The target is bacterial ferredoxin:thioredoxin reductase.

Target sequence: MAASDNPGLRRRPREQALAQVTRMAEAYVARGPYVFYPDEVRVRNILKGLAKNKEKHGLAYCPCQSEEEVLACGRRWVCPCTPHGEDIARQGYCDCALFASEEFVREYREKKR

Starting binder sequence: GPPPLSADEAFELVFQFMVMEPSPEAFRVADRIRRNLRLTDLSDDDRELLTELREDTVAVMRQ

In silico complex, binder last:
């Protein structure tokens, strides 16, 4: 159980990092051609990983890449990562599975049914 | 001078900036963002977000 004083009166650094990466991702979806990946649990876990990396390293590095890779290739893996647009065009979703095309989401939900 | 960016334009510019490769153009865009964030009609939370995104992006470009 997290300490009860964390959520009461002010945000803890991890909670602040999570709020910031979540607000960035929401703003990105609201203003661009992409939507969230259709598995809500996956999206929440990716946002938590981004927040952990932001708190630990100062930048919201992709949680699906090794620490060695993100530190060696810095900008490439800061969310939204450099390849995300190409990955979405090619396969319908970015490699970390945070963002996707609307078409992919429709097909995913049809297949899930 | 030119009118400040709208909130939507400021978000768009910051998101465009976040995916730019380091270049003299990118650093000019970073400065344009900095100047416009003081003037754009943004909520305090949105101004803080865009400021942080700009600062993080500049820091990455300088690595």
């Amino acid at each position: 159980m997290a300490a009860s004083d964390n959520p009461g009166l002010r945000r803890r650094p991890r909670e602040q990092a999570l709020a910031q990466v979540t607000r960035m991702a929401e703003a990105y979806v609201a203003r661009g051609p992409y939507v969230f990946y259709p598995d809500e649990v996956r999206v929440r876990n990716i946002l938590k990983g981004l927040a952990k990396n932001k708190e630990k390293h100062g930048l919201a590095y992709c949680p699906c890449q090794s620490e060695e890779e993100v530190l060696a290739c810095g900008r490439r893996w800061v969310c939204p990562c450099t390849p995300h647009g190409e990955d979405i065009a090619r396969q319908g979703y970015c490699d970390c599975a945070l963002f996707a095309s609307e078409e992919f989401v429709r097909e995913y939900r049809e297949k899930k049914r | 001078g030119p009118p400040p960016l709208s909130a939507d334009e400021a978000f768009e510019l910051v998101f465009q900036f976040m995916v730019m490769e380091p270049s003299p153009e990118a650093f000019r865009v970073a400065d344009r963002i900095r100047r416009n964030l003081r003037l754009t009609d943004l909520s305090d939370d949105d101004r803080e977000l865009l400021t942080e995104l700009r600062e993080d992006t500049v820091a990455v470009m300088r690595q």

All structures and effects described here are computed predictions about the binding interface, not measurements.

## Design 1: position 21

How does E to L at position 21 affect the binder's recognition of the target?

Result: Predicted recognition suffers badly.

E21, in a binder loop, forms a salt bridge with the target's R75. With leucine, the binder has no reliable placement on the target. Leucine offers neither a charge nor a side-chain hydrogen bond, which probably matters beside an arginine. The starting design remains the incumbent.

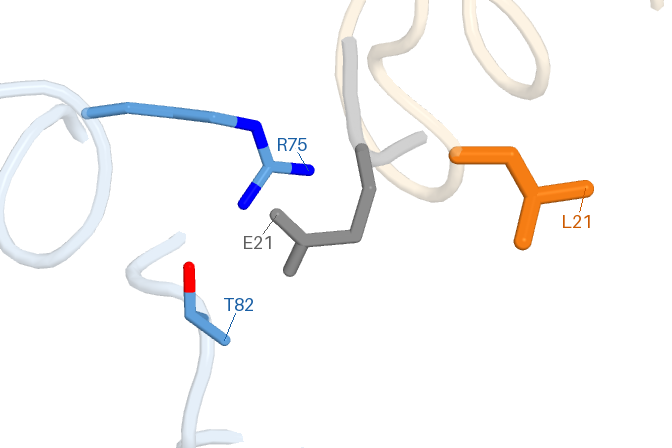
E to L at position 21, overlaid on the earlier pose near R75 and T82, with the old side chain gray, the new one orange and target residues blue. The close-ups each come from a single predicted structure, whose polar contacts are dashed; the text counts only contacts that most of the models share.

## Design 2: position 18

Up, down, or flat: binding after M to F at position 18?

Result: Down, in the prediction.

M18, on the binder's first helix, only grazes the target's R75 and C79, yet phenylalanine leaves the pose uncertain. Perhaps a rigid ring cannot fit where a flexible chain can. Methionine stays.

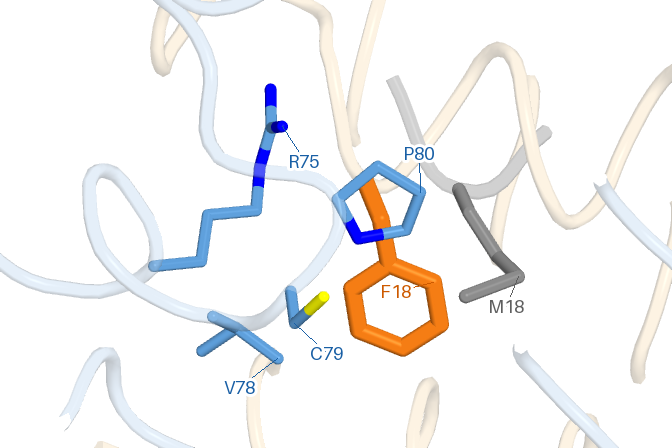
M to F at position 18, with target residues R75, V78, C79 and P80.

## Design 3: position 56

What does D to L at position 56 do to complex formation?

Result: Complex formation is predicted to be disfavoured.

D56, on the binder's third helix, pairs with the target's K54. Leucine branches much as aspartate does but has no charge, and no convincing complex emerges. The lost salt bridge is the likely cause, and the substitution is dropped.

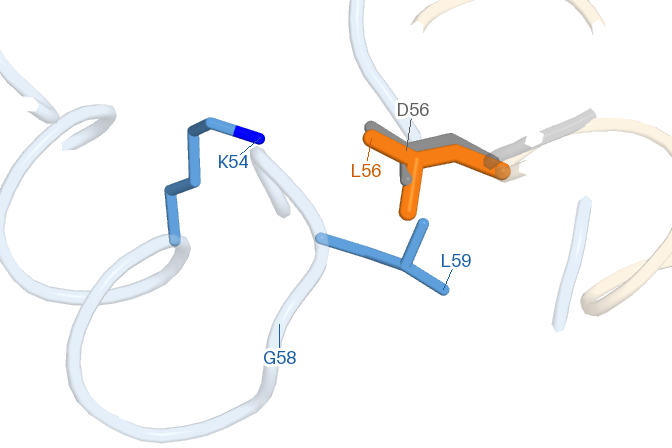
D to L at position 56, with target residues K54, G58 and L59.

## Design 4: position 53

What happens to affinity with L to I at position 53?

Result: Predicted affinity is about unchanged.

Both side chains pack against the target's M24 from the third helix, so this hydrophobic contact seems to tolerate either shape. Elsewhere, the binder's F15 trades the target's A27 for P80, while its M18 and V19 settle against the target's V78 and R75, respectively. These shifts bring no net benefit, and the incumbent keeps leucine.

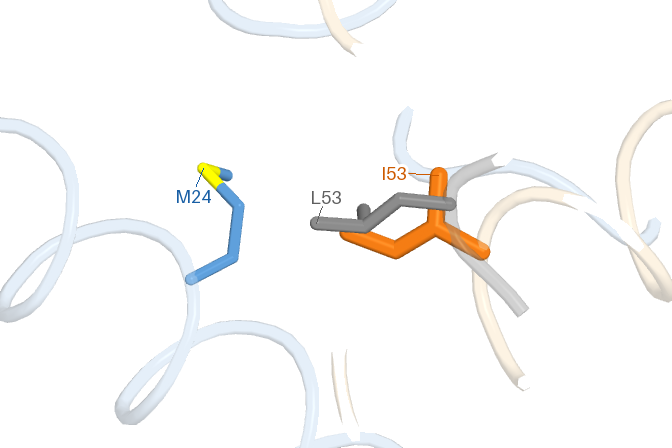
L to I at position 53, with target residue M24.

## Design 5: position 8

Should we expect D to Y at position 8 to leave binding intact, or change it?

Result: The prediction is a large change for the worse.

D8, on the first helix, makes a salt bridge with the target's R31. With tyrosine, the binder finds no dependable pose. A bulky neutral ring is apparently a poor replacement for a small acid facing arginine, so D8 stays.

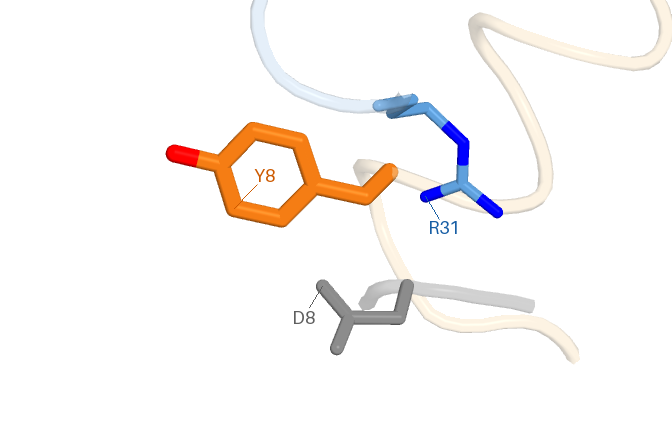
D to Y at position 8, with target residue R31.

## Design 6: position 11

How well is the target recognised after F to N at position 11?

Result: Recognition is predicted to suffer greatly.

One helical turn from D8, the binder's F11 lies against the target's A27 and R31. A ring can cover both an alanine and the long stem of an arginine. Small, polar asparagine presumably cannot, and the binder's placement becomes doubtful. The incumbent stands.

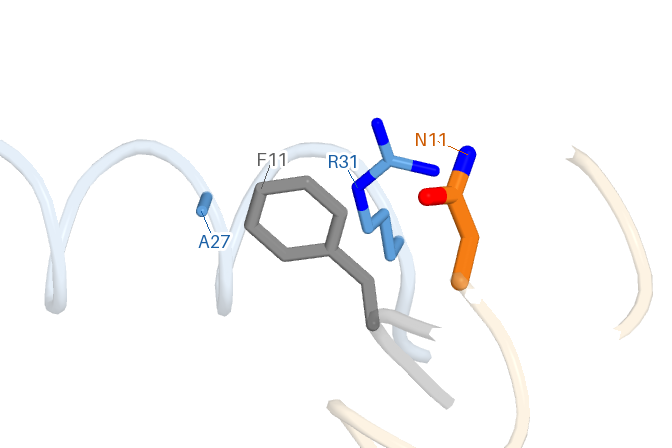
N replacing F at position 11, overlaid on the earlier pose, with target residues A27 and R31.

## Design 7: position 60

Does binding go up, down, or stay flat with V to D at position 60?

Result: Up, as modelled.

V60, late in the third helix, packs against the target's L59 and R75. Aspartate keeps the L59 contact and forms a salt bridge with R75, a plausible source of the gain.

Other contacts move too. The binder's E21 gains a hydrogen bond to the backbone of R75, its M18 packs on the target's V78, and its F15 exchanges the target's A27 for P80. The last two shifts also appear in design 4 without benefit, so they probably matter less. This design becomes the incumbent.

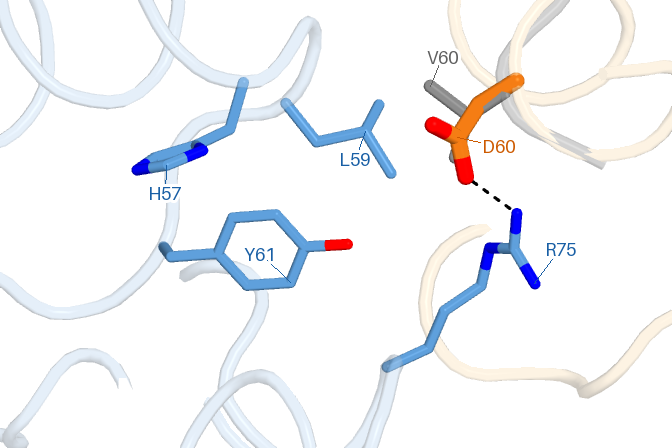
V to D at position 60, the old binder overlaid on the new pose, with target residues H57, L59, Y61 and R75.

## Design 8: position 48

What would you predict for complex formation after E to A at position 48?

Result: It is predicted to be strongly disfavoured.

E48, on the third helix, only brushes the target's R23, yet the alanine variant cannot be placed with confidence. So slight a contact does not explain so large a loss. The incumbent keeps E48.

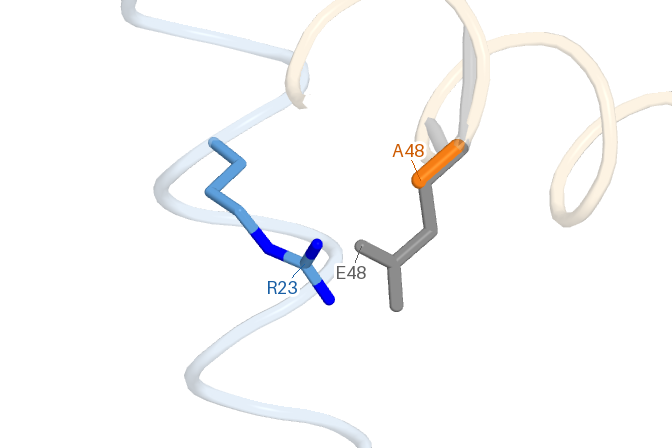
E to A at position 48, overlaid on the earlier pose, with target residue R23.

## Design 9: position 49

What does L to V at position 49 do to affinity?

Result: It lowers predicted affinity sharply.

The binder's L49 rests on the target's R23 and M24. With valine, no trustworthy pose is found. Valine is also hydrophobic, but it is shorter and less suited to a helix, and it may fail to reach this surface. Leucine stays.

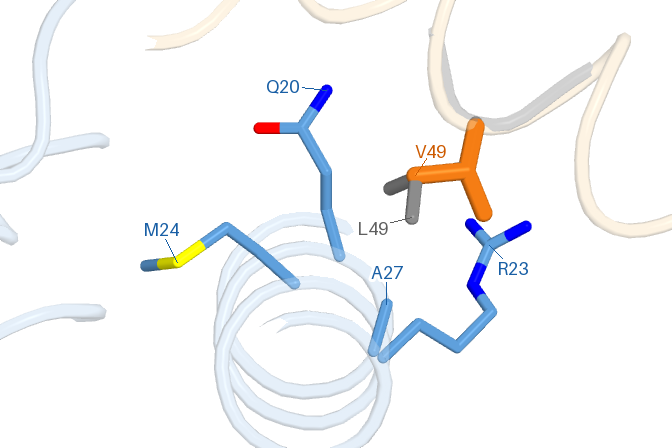
L to V at position 49, overlaid on the earlier pose, with target residues Q20, R23, M24 and A27.

## Design 10: position 56

Does binding survive D to S at position 56 intact, or change?

Result: It is predicted to change, much for the worse.

In the incumbent, D56 hydrogen-bonds to the target's Q20 as well as pairing with K54. Serine is polar but short and neutral, and the binding arrangement becomes uncertain. Since leucine also loses here, the position probably needs the negative charge. D56 is retained.

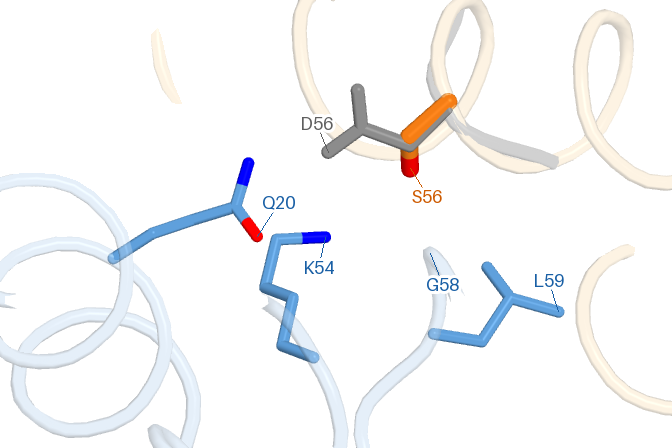
D to S at position 56, overlaid on the earlier pose, with target residues Q20, K54, G58 and L59.

## Design 11: position 19

What effect does V to T at position 19 have on recognition?

Result: Predicted recognition improves.

V19, on the first helix, lightly touches the target's R75, V78, P80 and T82. Threonine does the same and also grazes R76. The binder's D60 gains packing against R75, while its E21 loses the salt bridge to that arginine. A hydroxyl may suit this partly polar spot, though the contacts give no clear explanation. The new incumbent carries T19 and D60.

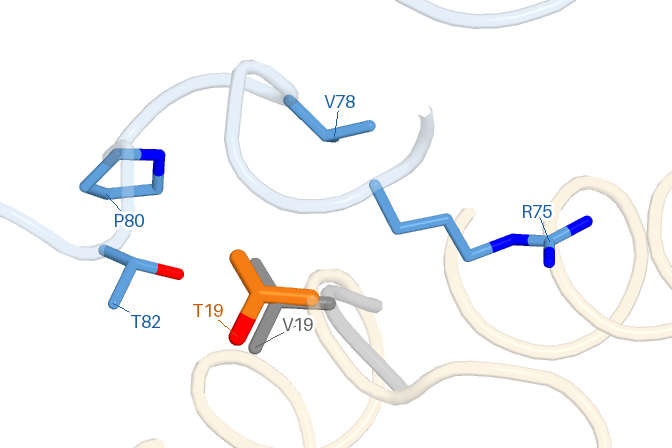
V to T at position 19, with target residues R75, V78, P80 and T82.

## Design 12: position 52

Up, down, or flat after E to F at position 52?

Result: Predicted binding goes far down.

E52, on the third helix, pairs with the target's K54 in the starting design and with R23 in the incumbent. Phenylalanine gives up that salt bridge and packs against the target's Q20 and K54, while the binder's D56 loses its hydrogen bond to Q20. The new packing seems poor compensation for the lost polar interactions, and glutamate stays.

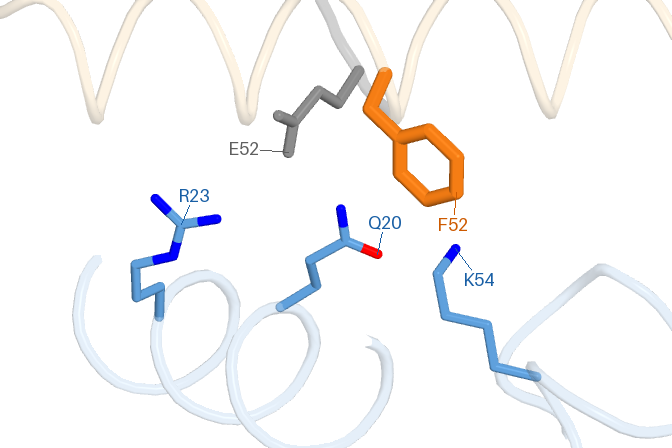
E to F at position 52, with target residues Q20, R23 and K54.

## Design 13: position 48

How should complex formation respond to E to N at position 48?

Result: It is predicted to be essentially unaffected.

Glutamate's faint touch on the target's R23 gives way to no steady target contact, and the binder's E52 gains a hydrogen bond to the target's Q20. The charge at 48 therefore looks dispensable. Given the loss with alanine, polarity may be what counts, although that comparison uses an earlier incumbent. The substitution is not carried forward.

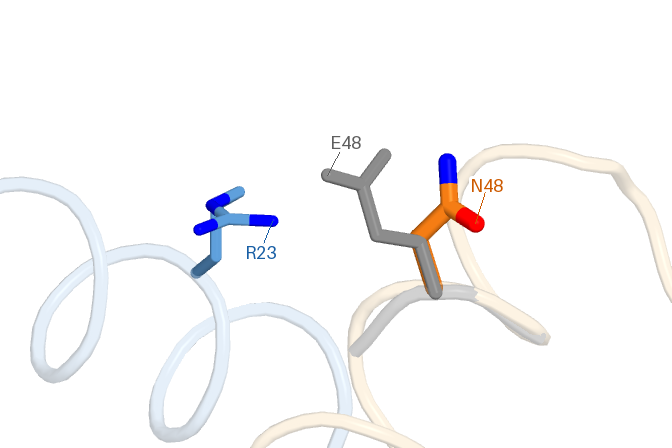
E to N at position 48, with target residue R23.

## Design 14: position 49

Where does L to M at position 49 leave affinity?

Result: Much lower, according to the prediction.

Methionine packs against the target's R23 and M24 just as leucine does, so the contacts do not account for the drop. Leucine's compact branch may fill the space better than a flexible, unbranched chain. The incumbent holds.

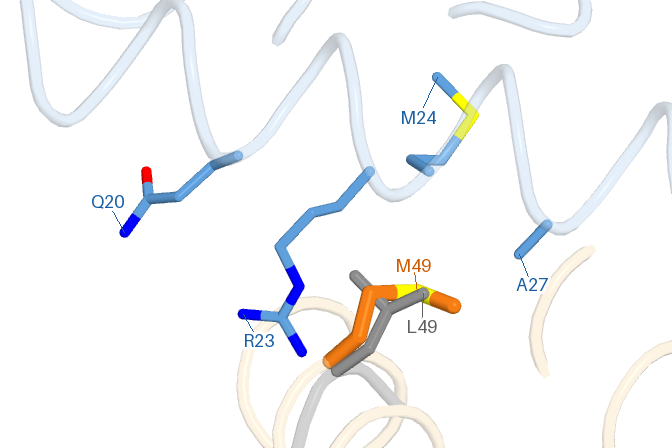
L to M at position 49, with target residues Q20, R23, M24 and A27.

## Design 15: position 49

Will L to F at position 49 preserve binding, or alter it?

Result: Modelled binding changes greatly for the worse.

The ring keeps the target's R23 and M24 and reaches Q20, which the binder's E52 now also packs against and hydrogen-bonds to. But the binder's L53 loses the target's M24, and its F15 loses P80, suggesting that the bulk disturbs packing elsewhere. With valine and methionine losing too, the site seems to select for leucine's particular shape. L49 remains.

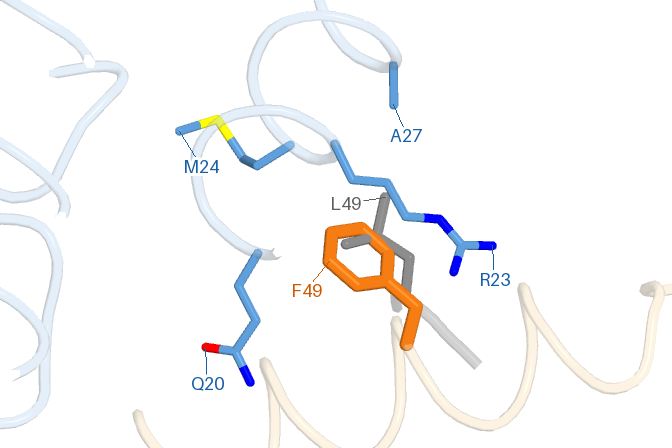
L to F at position 49, with target residues Q20, R23, M24 and A27.

## Design 16: position 20

How does recognition fare with M to W at position 20?

Result: It suffers severely in the prediction.

The binder's loop residue M20 makes only glancing contact with the target's R75, as does tryptophan. The binder's M61 loses its packing on R75, but that hardly explains the size of the loss. The large ring might disturb the loop. Methionine is kept.

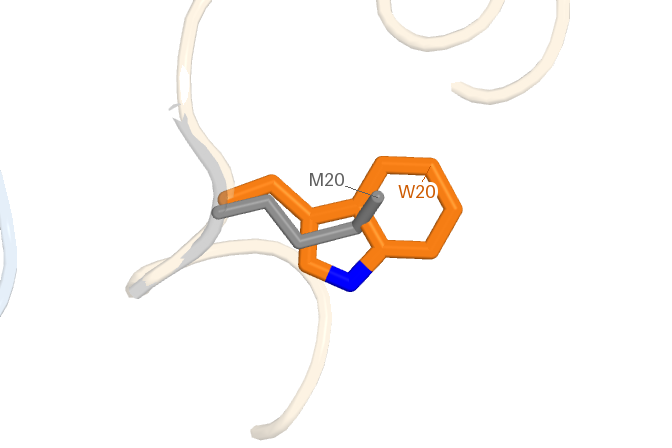
M to W at position 20, with no target residue close enough to be drawn.

## Design 17: position 57

Is binding up, down, or flat after T to V at position 57?

Result: Predicted binding is up.

Threonine and valine alike just skim the target's L59 and R75 from the third helix, and the binder's D60 and M61 both lose packing against R75. The contacts do not explain the gain. Replacing a hydroxyl with a methyl group may suit the nearby leucine or the binder's own packing. This design becomes the incumbent.

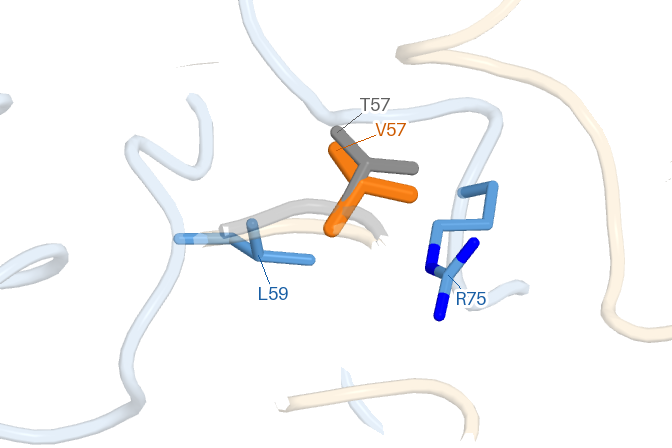
T to V at position 57, with target residues L59 and R75.

## What the target wants

The best design is design 17, which combines V to D at position 60, V to T at position 19 and T to V at position 57. Its modelled interface is confident, and its predicted binding is far better than that of the starting design.

Final binder sequence: GPPPLSADEAFELVFQFMTMEPSPEAFRVADRIRRNLRLTDLSDDDRELLTELREDVVADMRQ

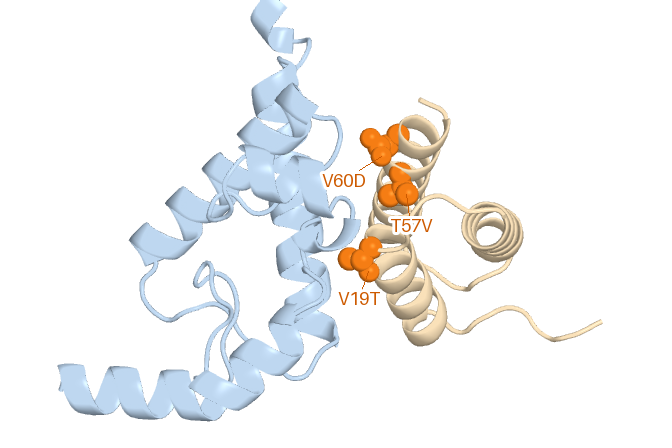
The whole final complex, with the target pale blue, the binder pale orange and the side chains that differ from the start as orange spheres.

The predictions favour acidic binder residues facing the target's positive charges: D8 at R31, D56 at K54 and Q20, and D60 at R75. The target's R75 also holds the binder's loop, hydrogen-bonding with the backbone of M20, accepting contact from P22, and bonding through its own backbone to E21.

They also favour well-fitted hydrophobic side chains. The binder's F11 covers the target's A27 and R31, F15 covers M24, Y28 and P80, and M18 meets V78. Binder positions 49 and 53 both press on the target's M24, but 49 prefers leucine to every alternative tried, while 53 accepts isoleucine too. At the margins, threonine is preferred at 19, valine at 57, and glutamate or asparagine at 48.

The predictions argue against the neutral replacements tried for the binder's acids at 8, 21, 52 and 56, a small polar residue at 11, alanine at 48, and bulky rings at 18, 20 or 49, even where the existing side chain hardly touches the target.